Target, holo-[acyl-carrier-protein] synthase from Gammaproteobacteria: MILGIGTDLIHKEKIKNIYSRYEERFLKKILSTEEQETFYTLPEGKKINFLCSSFAAKEALVKALGTGFRGIYPPDITLQKDDLGKPRLISNSLKDLDCHLSITNTDSYTLSFIVLEK

Starting nanobody, numbered sequentially along the chain: EVKLVESGGGLVQPGGSLRLSCAASGFRVDYALMGWYRQTPGKQRDLVADINFFGDTRYGDSVKGRFTISRDNTKNTVYLQMNSLKPEDTAVYYCAALFLIGDGRIYWGQGTQVTVSS

This is the structural model for those sequences.
């Protein structure tokens, strides 16, 4: 049974501007510890895409849940890729849910789409 | 559930001071753009002050130098210290929250009346 659907479309320049101003403080508000480690190991040309993907996926998740970040905060959620390169979200708060995630990146935008099932 | 409860309003003479409090529950105040708005009858709500996720503040022109917004994360509360009050500061004051990652809606408290009169 589908519990919710969430989408998010992010203009990458928005995220780039926030990161330029706040740097580590922004990363600590949005990224899990594991994601922060990944971010710092990426080539410079990949960093903004990674940040946009994590941000957009977490926004889509919140929209699919319908509750906002009440009790679930961005650092508690980790964006990973499986062995096939498919994106997934990992969190203790999702243990009883099937979370289906798709992410598309263009030069200027990141689109995320989530379906939650129970 | 998201809840914002304002307190500290009342009647005060010109030149006096008041401190408004906004106690938040259901979310962490450092994960929202927290603000104070005011409204007089027949007018729209005007921004008085806000404080963002990283602690940066903004003020409406008419209150700069007289009002100070602050945030106490341990009490999950946002304050508005209002000094040198004038009759034109008379209004209902509302606490507002816009989540860092969320549905884009602004969440409002019920308001507290501030009256500056001789």
């Amino acid at each position: 049974m589908i519990l919710g659907i969430g989408t998010d479309l992010i203009h990458k320049e928005k995220i780039k501007n926030i990161y330029s101003r706040y740097e580590e403080r922004f990363l600590k508000k949005i990224l899990s510890t594991e994601e922060q480690e990944t971010f710092y190991t990426l080539p410079e040309g990949k960093k903004i895409n990674f940040l946009c993907s994590s941000f957009a996926a977490k926004e889509a998740l919140v929209k699919a849940l319908g509750t906002g970040f009440r009790g679930i905060y961005p650092p508690d959620i980790t964006l990973q890729k499986d062995d096939l390169g498919k994106p997934r979200l990992i969190s203790n708060s999702l243990k009883d849910l099937d979370c289906h995630l798709s992410i598309t990146n263009t030069d200027s935008y990141t689109l995320s789409f989530i379906v939650l099932e129970k | 559930e998201v809840k914002l409860v304002e307190s500290g309003g009342g009647l005060v003479q010109p030149g006096g001071s008041l401190r408004l409090s906004c106690a938040a529950s259901g979310f962490r105040v450092d994960y929202a753009l927290m603000g104070w708005y005011r409204q007089t009858p027949g007018k729209q709500r005007d921004l008085v002050a806000d404080i963002n996720f990283f602690g940066d503040t903004r003020y409406g022109d008419s209150v700069k130098g007289r009002f100070t917004i602050s945030r106490d994360n341990t009490k999950n509360t946002v304050y508005l210290q209002m000094n040198s009050l004038k009759p034109e500061d008379t209004a209902v004051y509302y606490c507002a929250a816009l989540f860092l990652i969320g549905d884009g809606r602004i969440y409002w408290g019920q308001g507290t009346q501030v009256t500056v009169s001789s």

All structures and binding outcomes here are predictions from modeled target–binder complexes, not measurements.

## Trial 1: Y31N and D56K

Swapping Y31N in CDR1 and D56K in CDR2 is predicted to diminish binding sharply against the starting design, which remains the reference. In that design, binder Y31 lies against target K29, Y73, P74 and P75 and hydrogen-bonds to the K29 backbone. Binder D56 forms a salt bridge with target R21 and a hydrogen bond with Y22. The variant cannot be placed reliably, so the lost ring and a positive charge near R21 are only possible causes.

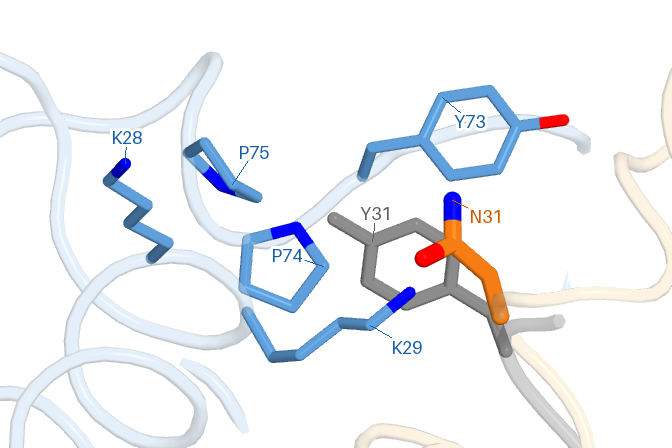
Y31N beside target K29, Y73, P74 and P75, with the old side chain gray, the new one orange and target residues blue. Dashes in these pictures mark polar contacts in a single prediction; the text counts only contacts that most of the models share.

## Trial 2: D30Y

D30Y in CDR1 leaves predicted binding about the same and is not kept. The backbone hydrogen bond to target K29 survives, while the salt bridge gives way to packing against that lysine. Binder R71 also ends up near the like charge of K29. The new packing may offset the poorer electrostatics.

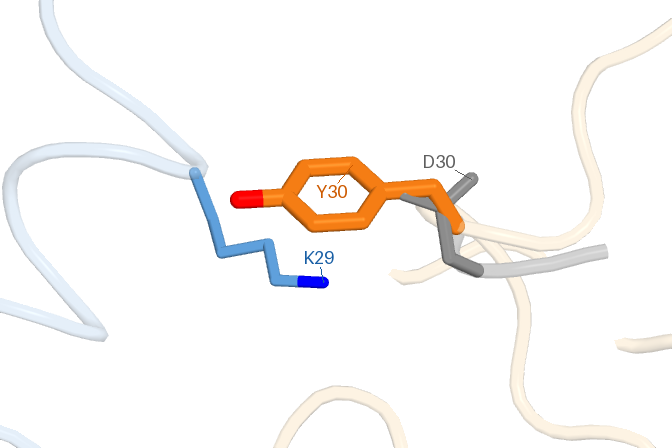
D30Y beside target K29.

## Trial 3: R28M

Predicted binding hardly moves with R28M in CDR1, so the reference stands. Methionine rests on target Y73 and hydrogen-bonds to it through the backbone, just as arginine does. The positive charge appears dispensable here.

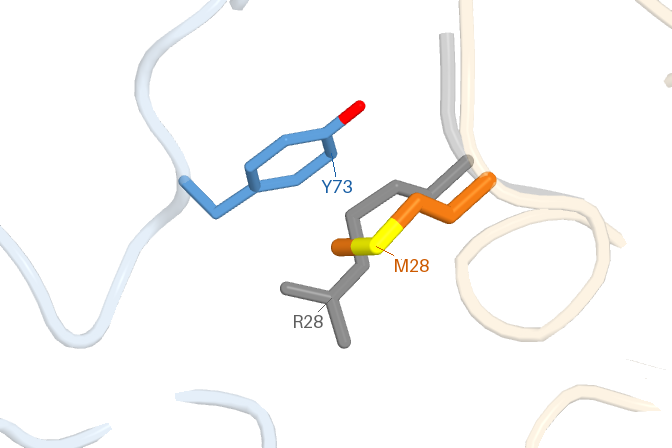
R28M beside target Y73.

## Trial 4: Y31V

On its own, Y31V is predicted to diminish binding. Of the four target residues that tyrosine touches, valine reaches only Y73, and the hydrogen bond to K29 is gone. Binder R28 also loses its hydrogen bond to Y73, and binder I101 leaves target V62. A short, branched side chain seems too small for this site.

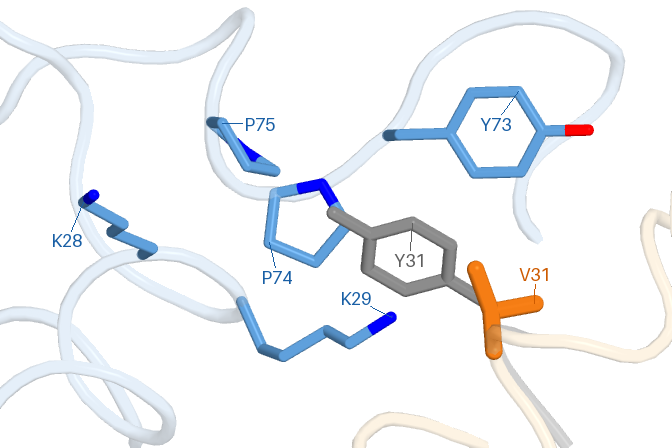
Y31V with target K29, Y73, P74 and P75.

## Trial 5: F27S and Y31A

Together, F27S and Y31A are predicted to diminish binding greatly. Two CDR1 rings disappear, and no dependable bound arrangement emerges. Binder F27 only grazes target Y73 in the reference, which makes the loss of the well-packed Y31 the likelier cause, though the pair cannot settle that.

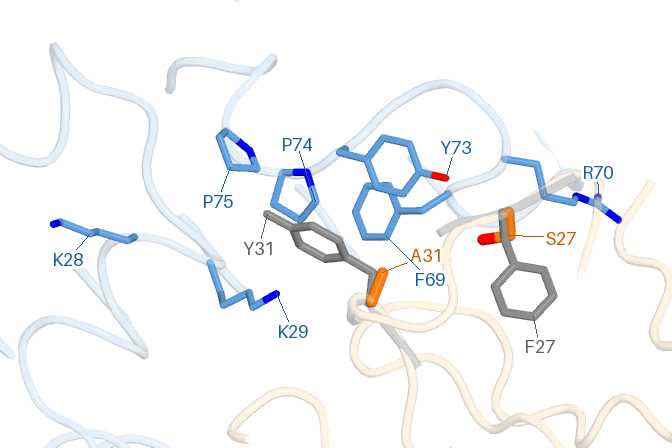
Y31A and F27S laid onto the earlier design's pose, near target K29, F69, R70, Y73, P74 and P75.

## Trial 6: R28E and Y31A

Pairing R28E with Y31A is also predicted to diminish binding sharply. Glutamate preserves both of arginine's contacts with target Y73, whereas alanine keeps Y73 but gives up K29, P74 and P75. The contacts therefore point toward position 31. A new hydrogen bond from the binder's G102 backbone to target E59 apparently cannot compensate.

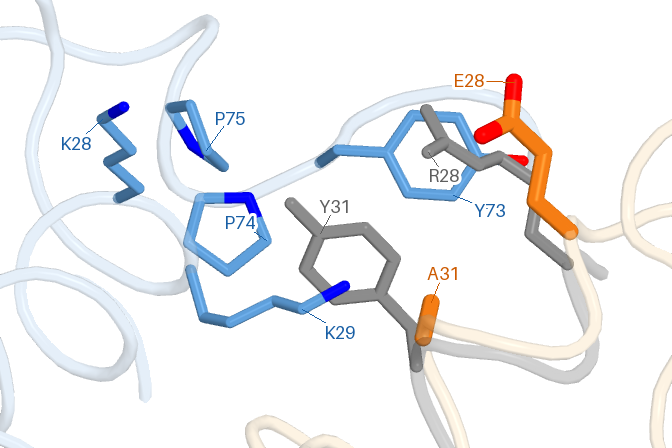
Y31A and R28E with target K29, Y73, P74 and P75.

## Trial 7: R28W and Y31E

The swaps R28W and Y31E are predicted to diminish binding. Tryptophan makes no lasting contact where arginine holds target Y73, and glutamate at 31 touches only Y73, forming no salt bridge with target K29. Binder I101 again loses target V62. Either swap could contribute, since both loosen CDR1's hold.

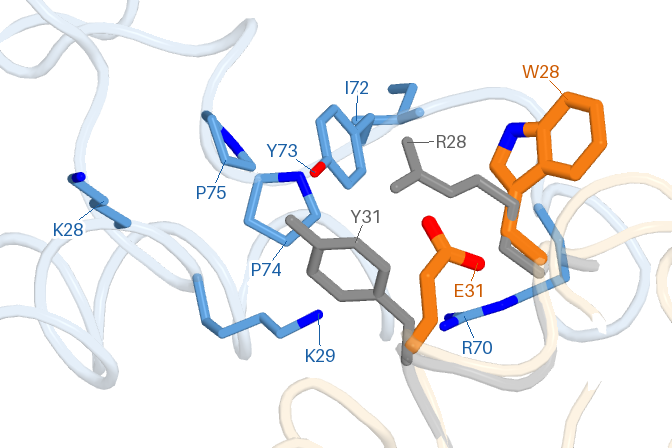
Y31E and R28W among target K29, R70, Y73, P74 and P75.

## Trial 8: F53D and I101N

With F53D in CDR2 and I101N in CDR3, predicted binding diminishes. Binder F53 only brushes target K29, and D53 gains a backbone hydrogen bond to it. Binder I101, however, nestles among target F55, K58, E59, V62, F69 and P74, while asparagine touches and hydrogen-bonds to E59 alone. The added polar bonds probably do not repay the loss of that largely nonpolar packing.

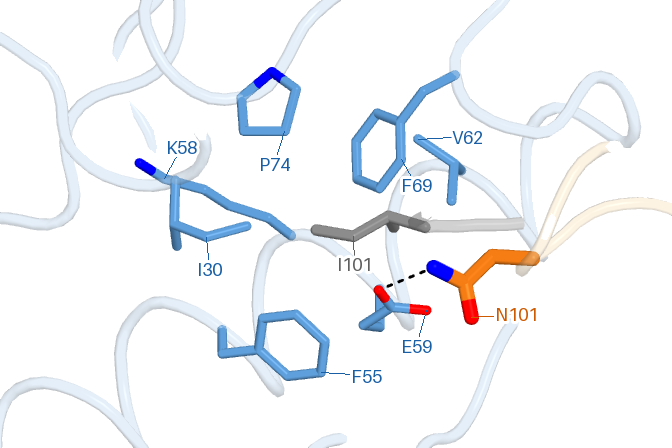
I101N with target F55, K58, E59, V62, F69 and P74.

## Trial 9: Y31F and D103G

Y31F, combined with D103G in CDR3, is predicted to boost binding, and this variant becomes the reference. Phenylalanine keeps the packing against target K29, Y73, P74 and P75 without tyrosine's hydrogen bond, suggesting that the ring matters more than the hydroxyl.

Binder D103 has no stable target contact, and its glycine replacement just grazes target E59. The neighboring G102 gains a backbone hydrogen bond to E59, while I101 loses target F69. Removing a negative charge near E59, or freeing the backbone, may help CDR3 settle, but neither swap can take the credit alone.

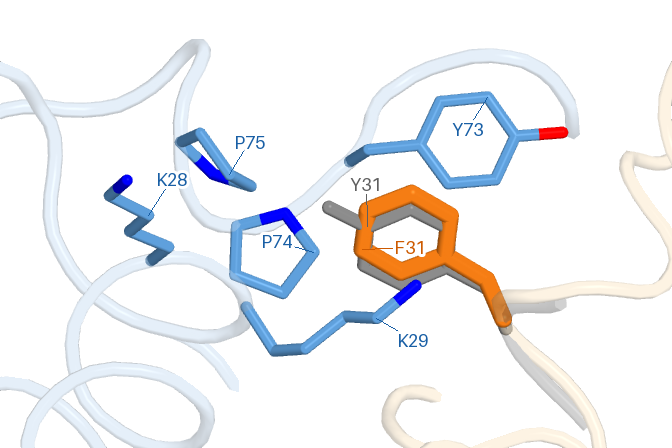
Y31F against target K29, Y73, P74 and P75.

## Trial 10: F31L

Against the new reference, F31L is predicted to diminish binding. Leucine retains target Y73 but loses K29 and both prolines. Elsewhere, binder R28 and F54 stop packing against target Y73 and I18, respectively, and binder I101 trades target V62 for I30. Hydrophobicity alone seems insufficient at 31, where a flat ring spans more of the site.

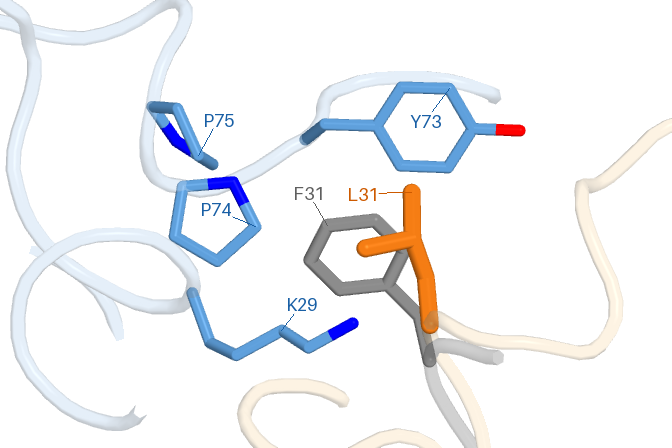
F31L with target K29, Y73, P74 and P75.

## Trial 11: F54I, G55D, D56E and L100Y

The CDR2 swaps F54I, G55D and D56E, together with L100Y in CDR3, are predicted to boost binding. All four enter the reference, and the binder shifts on the target.

In CDR2, I54 keeps phenylalanine's contacts with target Y22, R25 and F26, drops I18 and K29, and adds a backbone hydrogen bond to R25. Binder D55 forms a salt bridge with R25 where glycine has no steady contact, and E56 preserves aspartate's links to target R21 and Y22. Binder F53 now lies against target F26 and K29, with a backbone hydrogen bond to the latter.

In CDR3, L100 touches only target I30, whereas Y100 lies along target V62, K63, T67 and G68 and hydrogen-bonds to the backbone of G66, T67 and G68. Tyrosine suits such a glycine-rich loop, offering a ring for packing and a hydroxyl for exposed backbone groups. The combined gains appear to outweigh binder N52's lost hydrogen bond to target Y22 and I101's lost packing against target E59 and V62.

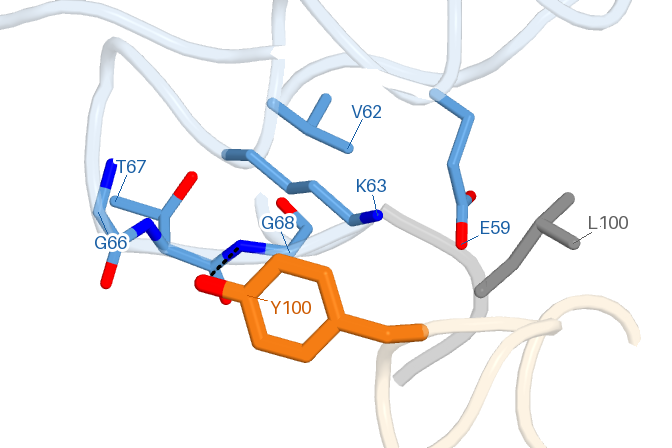
L100Y with target V62, K63, G66, T67 and G68, with the old binder laid onto the new pose.

## Trial 12: L98V

The single CDR3 swap L98V is predicted to boost binding and is carried into the reference. Neither residue makes a consistent target contact, so the contacts do not explain the gain. An indirect effect on loop shape is possible.

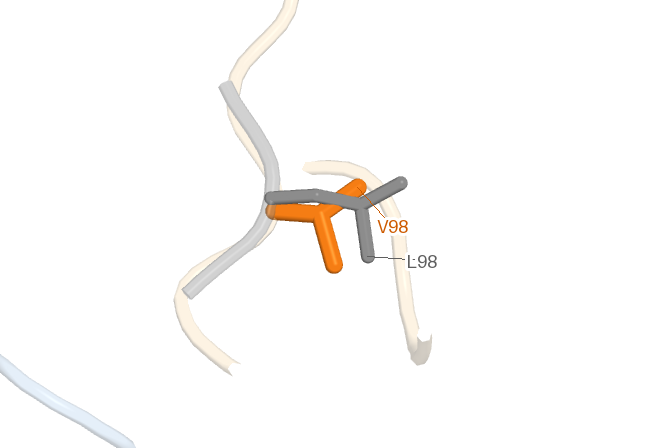
L98V, with no target residue close enough to be drawn.

## Trial 13: I54M

I54M makes no appreciable difference to predicted binding, and isoleucine stays. Methionine extends the packing from target Y22 and R25 to F26 and K29, but lacks the backbone hydrogen bond to R25. The two effects may cancel.

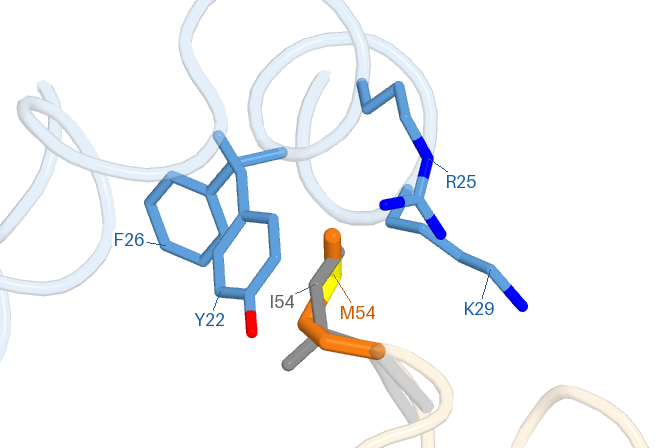
I54M beside target Y22, R25, F26 and K29.

## Trial 14: F31Y and F99Y

Adding two hydroxyls, through F31Y and the CDR3 swap F99Y, is predicted to diminish binding. Binder Y31 keeps its ring contacts and regains the hydrogen bond to the target's K29 backbone. Binder Y99 still pairs backbone to backbone with target F69 and touches R70, but exchanges G68 for T67. Binder Y100 loses its bond to target G66, and I54 its packing against target R25. The hydroxyl at 99 may unsettle the fit along the loop, although its effect is not isolated.

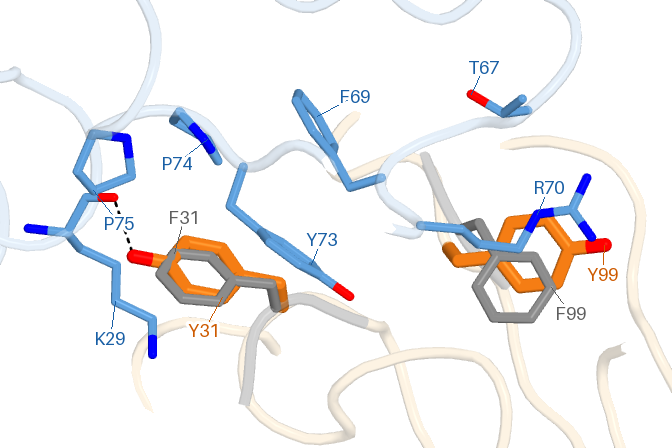
F31Y and F99Y with target K29, T67, F69, R70 and Y73.

## Trial 15: R28E and G102A

Predicted binding diminishes steeply when R28E accompanies G102A in CDR3. In the reference, binder R28 holds target Y73 and the G102 backbone hydrogen-bonds to target E59. The variant has no reliable placement to compare with these contacts. Glutamate retains the Y73 contacts in trial 6, hinting that alanine crowds or strains CDR3, but R28E may also be harmful.

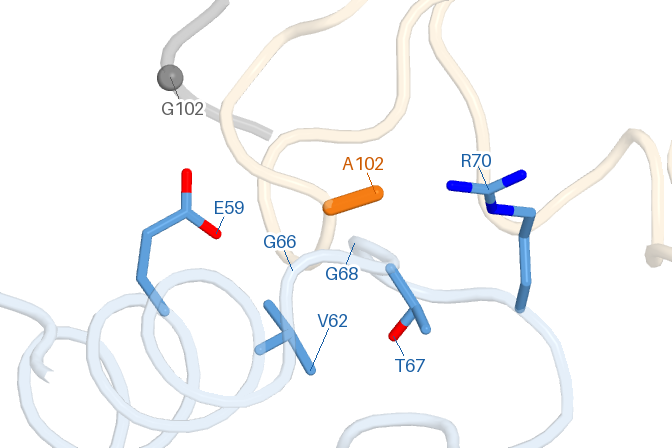
G102A laid onto the earlier design's pose, near target E59, V62, G66, T67, G68 and R70.

## Trial 16: G26E, F53W, F99E and I101Y

As a set, G26E, F53W, F99E and I101Y are predicted to diminish binding greatly. Binder position 26 in CDR1 only skims target R70 before and after. W53 keeps the packing against target F26, K29 and I30 but loses the backbone hydrogen bond to K29. E99 retains only glancing contact with the target loop that F99 grips. Y101 adds packing against target E59 and P74, yet loses the backbone hydrogen bond to E59.

Binder F27, I54 and Y100 each shed a packing contact too. Bulkier rings at 53 and 101 and the missing ring at 99 may together disturb the whole fit.

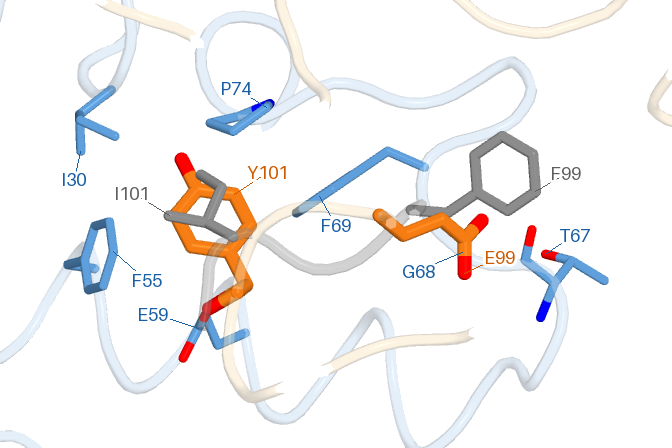
I101Y and F99E among target F55, E59, T67, G68, F69 and P74.

## Trial 17: D30F, F53D, I54P and F99V

Combining D30F, F53D, I54P and F99V is predicted to diminish binding severely, and the binder adopts a different pose. F30 keeps the backbone hydrogen bond to target K29 but cannot form the salt bridge. D53 abandons target F26 and I30 and scarcely reaches K29. P54 loses hold of target Y22 and R25, as V99 does of G68, F69 and R70. With so many anchors removed, no single swap can be blamed.

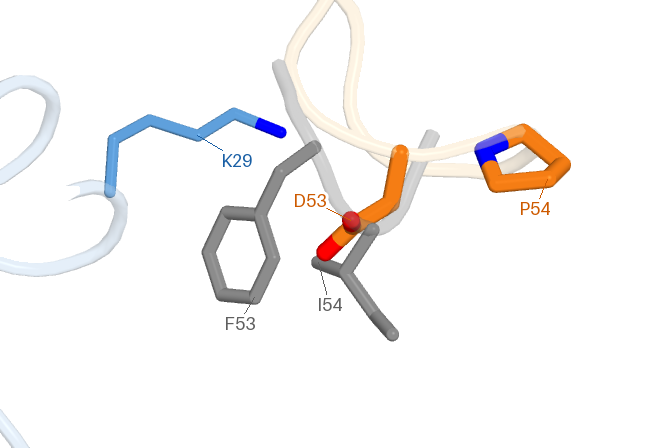
F53D and I54P near target K29, with the old binder laid onto the new pose.

## Trial 18: Y100L

Restoring leucine through Y100L is predicted to diminish binding sharply. Tyrosine's packing against target V62, K63 and G68 and its hydrogen bonds to the G66 and G68 backbone vanish, and leucine sits against K29 and I30 instead. Binder D55 loses its salt bridge to target R25, F53 its hydrogen bond to target K29, and F27 its contact with target R70. New contacts from binder N52 and I101 do not appear to compensate. This isolated swap suggests that Y100 supports the pose on which the other loops depend.

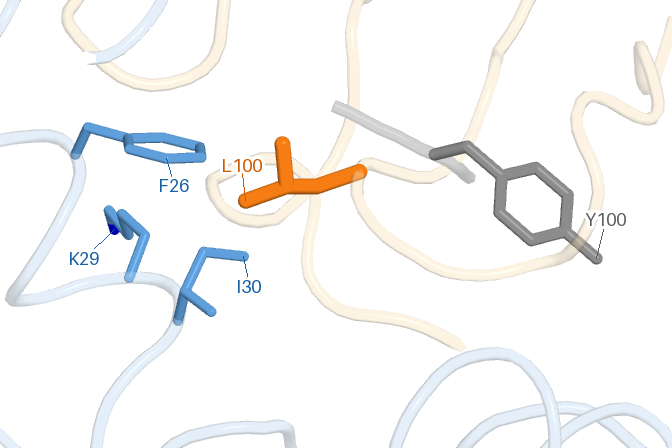
Y100L near target F26, K29 and I30, with the old binder laid onto the new pose.

## The resulting design

The best design is the reference from trial 12, which carries Y31F, F54I, G55D, D56E, L98V, L100Y and D103G. Together, these swaps are predicted to boost binding greatly over the start, and the interface is modeled with confidence.

Final sequence: EVKLVESGGGLVQPGGSLRLSCAASGFRVDFALMGWYRQTPGKQRDLVADINFIDETRYGDSVKGRFTISRDNTKNTVYLQMNSLKPEDTAVYYCAAVFYIGGGRIYWGQGTQVTVSS

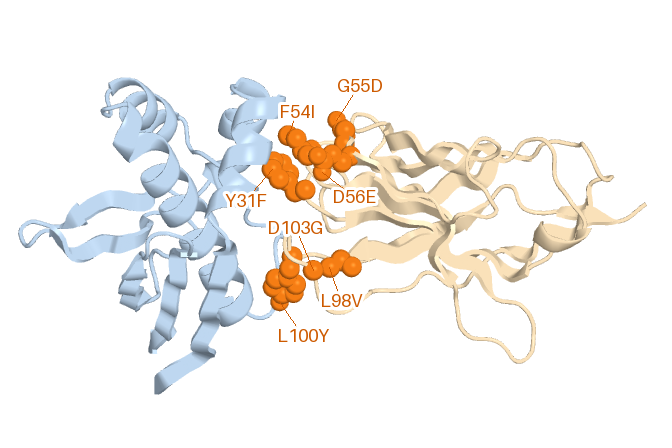
The whole final complex, with the target pale blue, the binder pale orange and side chains that differ from the start as orange spheres.

## What this target wants

The predictions favor two aromatic anchors on the binder: a ring at 31, spanning target K29, Y73, P74 and P75, and tyrosine at 100, bonding to the target backbone at G66 and G68. Single swaps support both, as they do valine over leucine at 98.

Other preferences rest mainly on contacts and combined swaps. In CDR3, the models favor F99 against the target's G68–R70 stretch, nonpolar I101 against target F55 and F69, and glycines at 102 and 103 near target E59. In CDR2, they favor hydrophobic residues at 53 and 54 along the target's helical Y22–I30 surface, followed by acidic D55 and E56 facing target R25 and Y22. Methionine at 28 or 54 and tyrosine at 30 are tolerated without gain.

The predictions argue most directly against nonaromatic residues at 31 and leucine at 100. With less certainty, they disfavor replacing F53, F99, I101 or G102, or putting a positive charge at 56.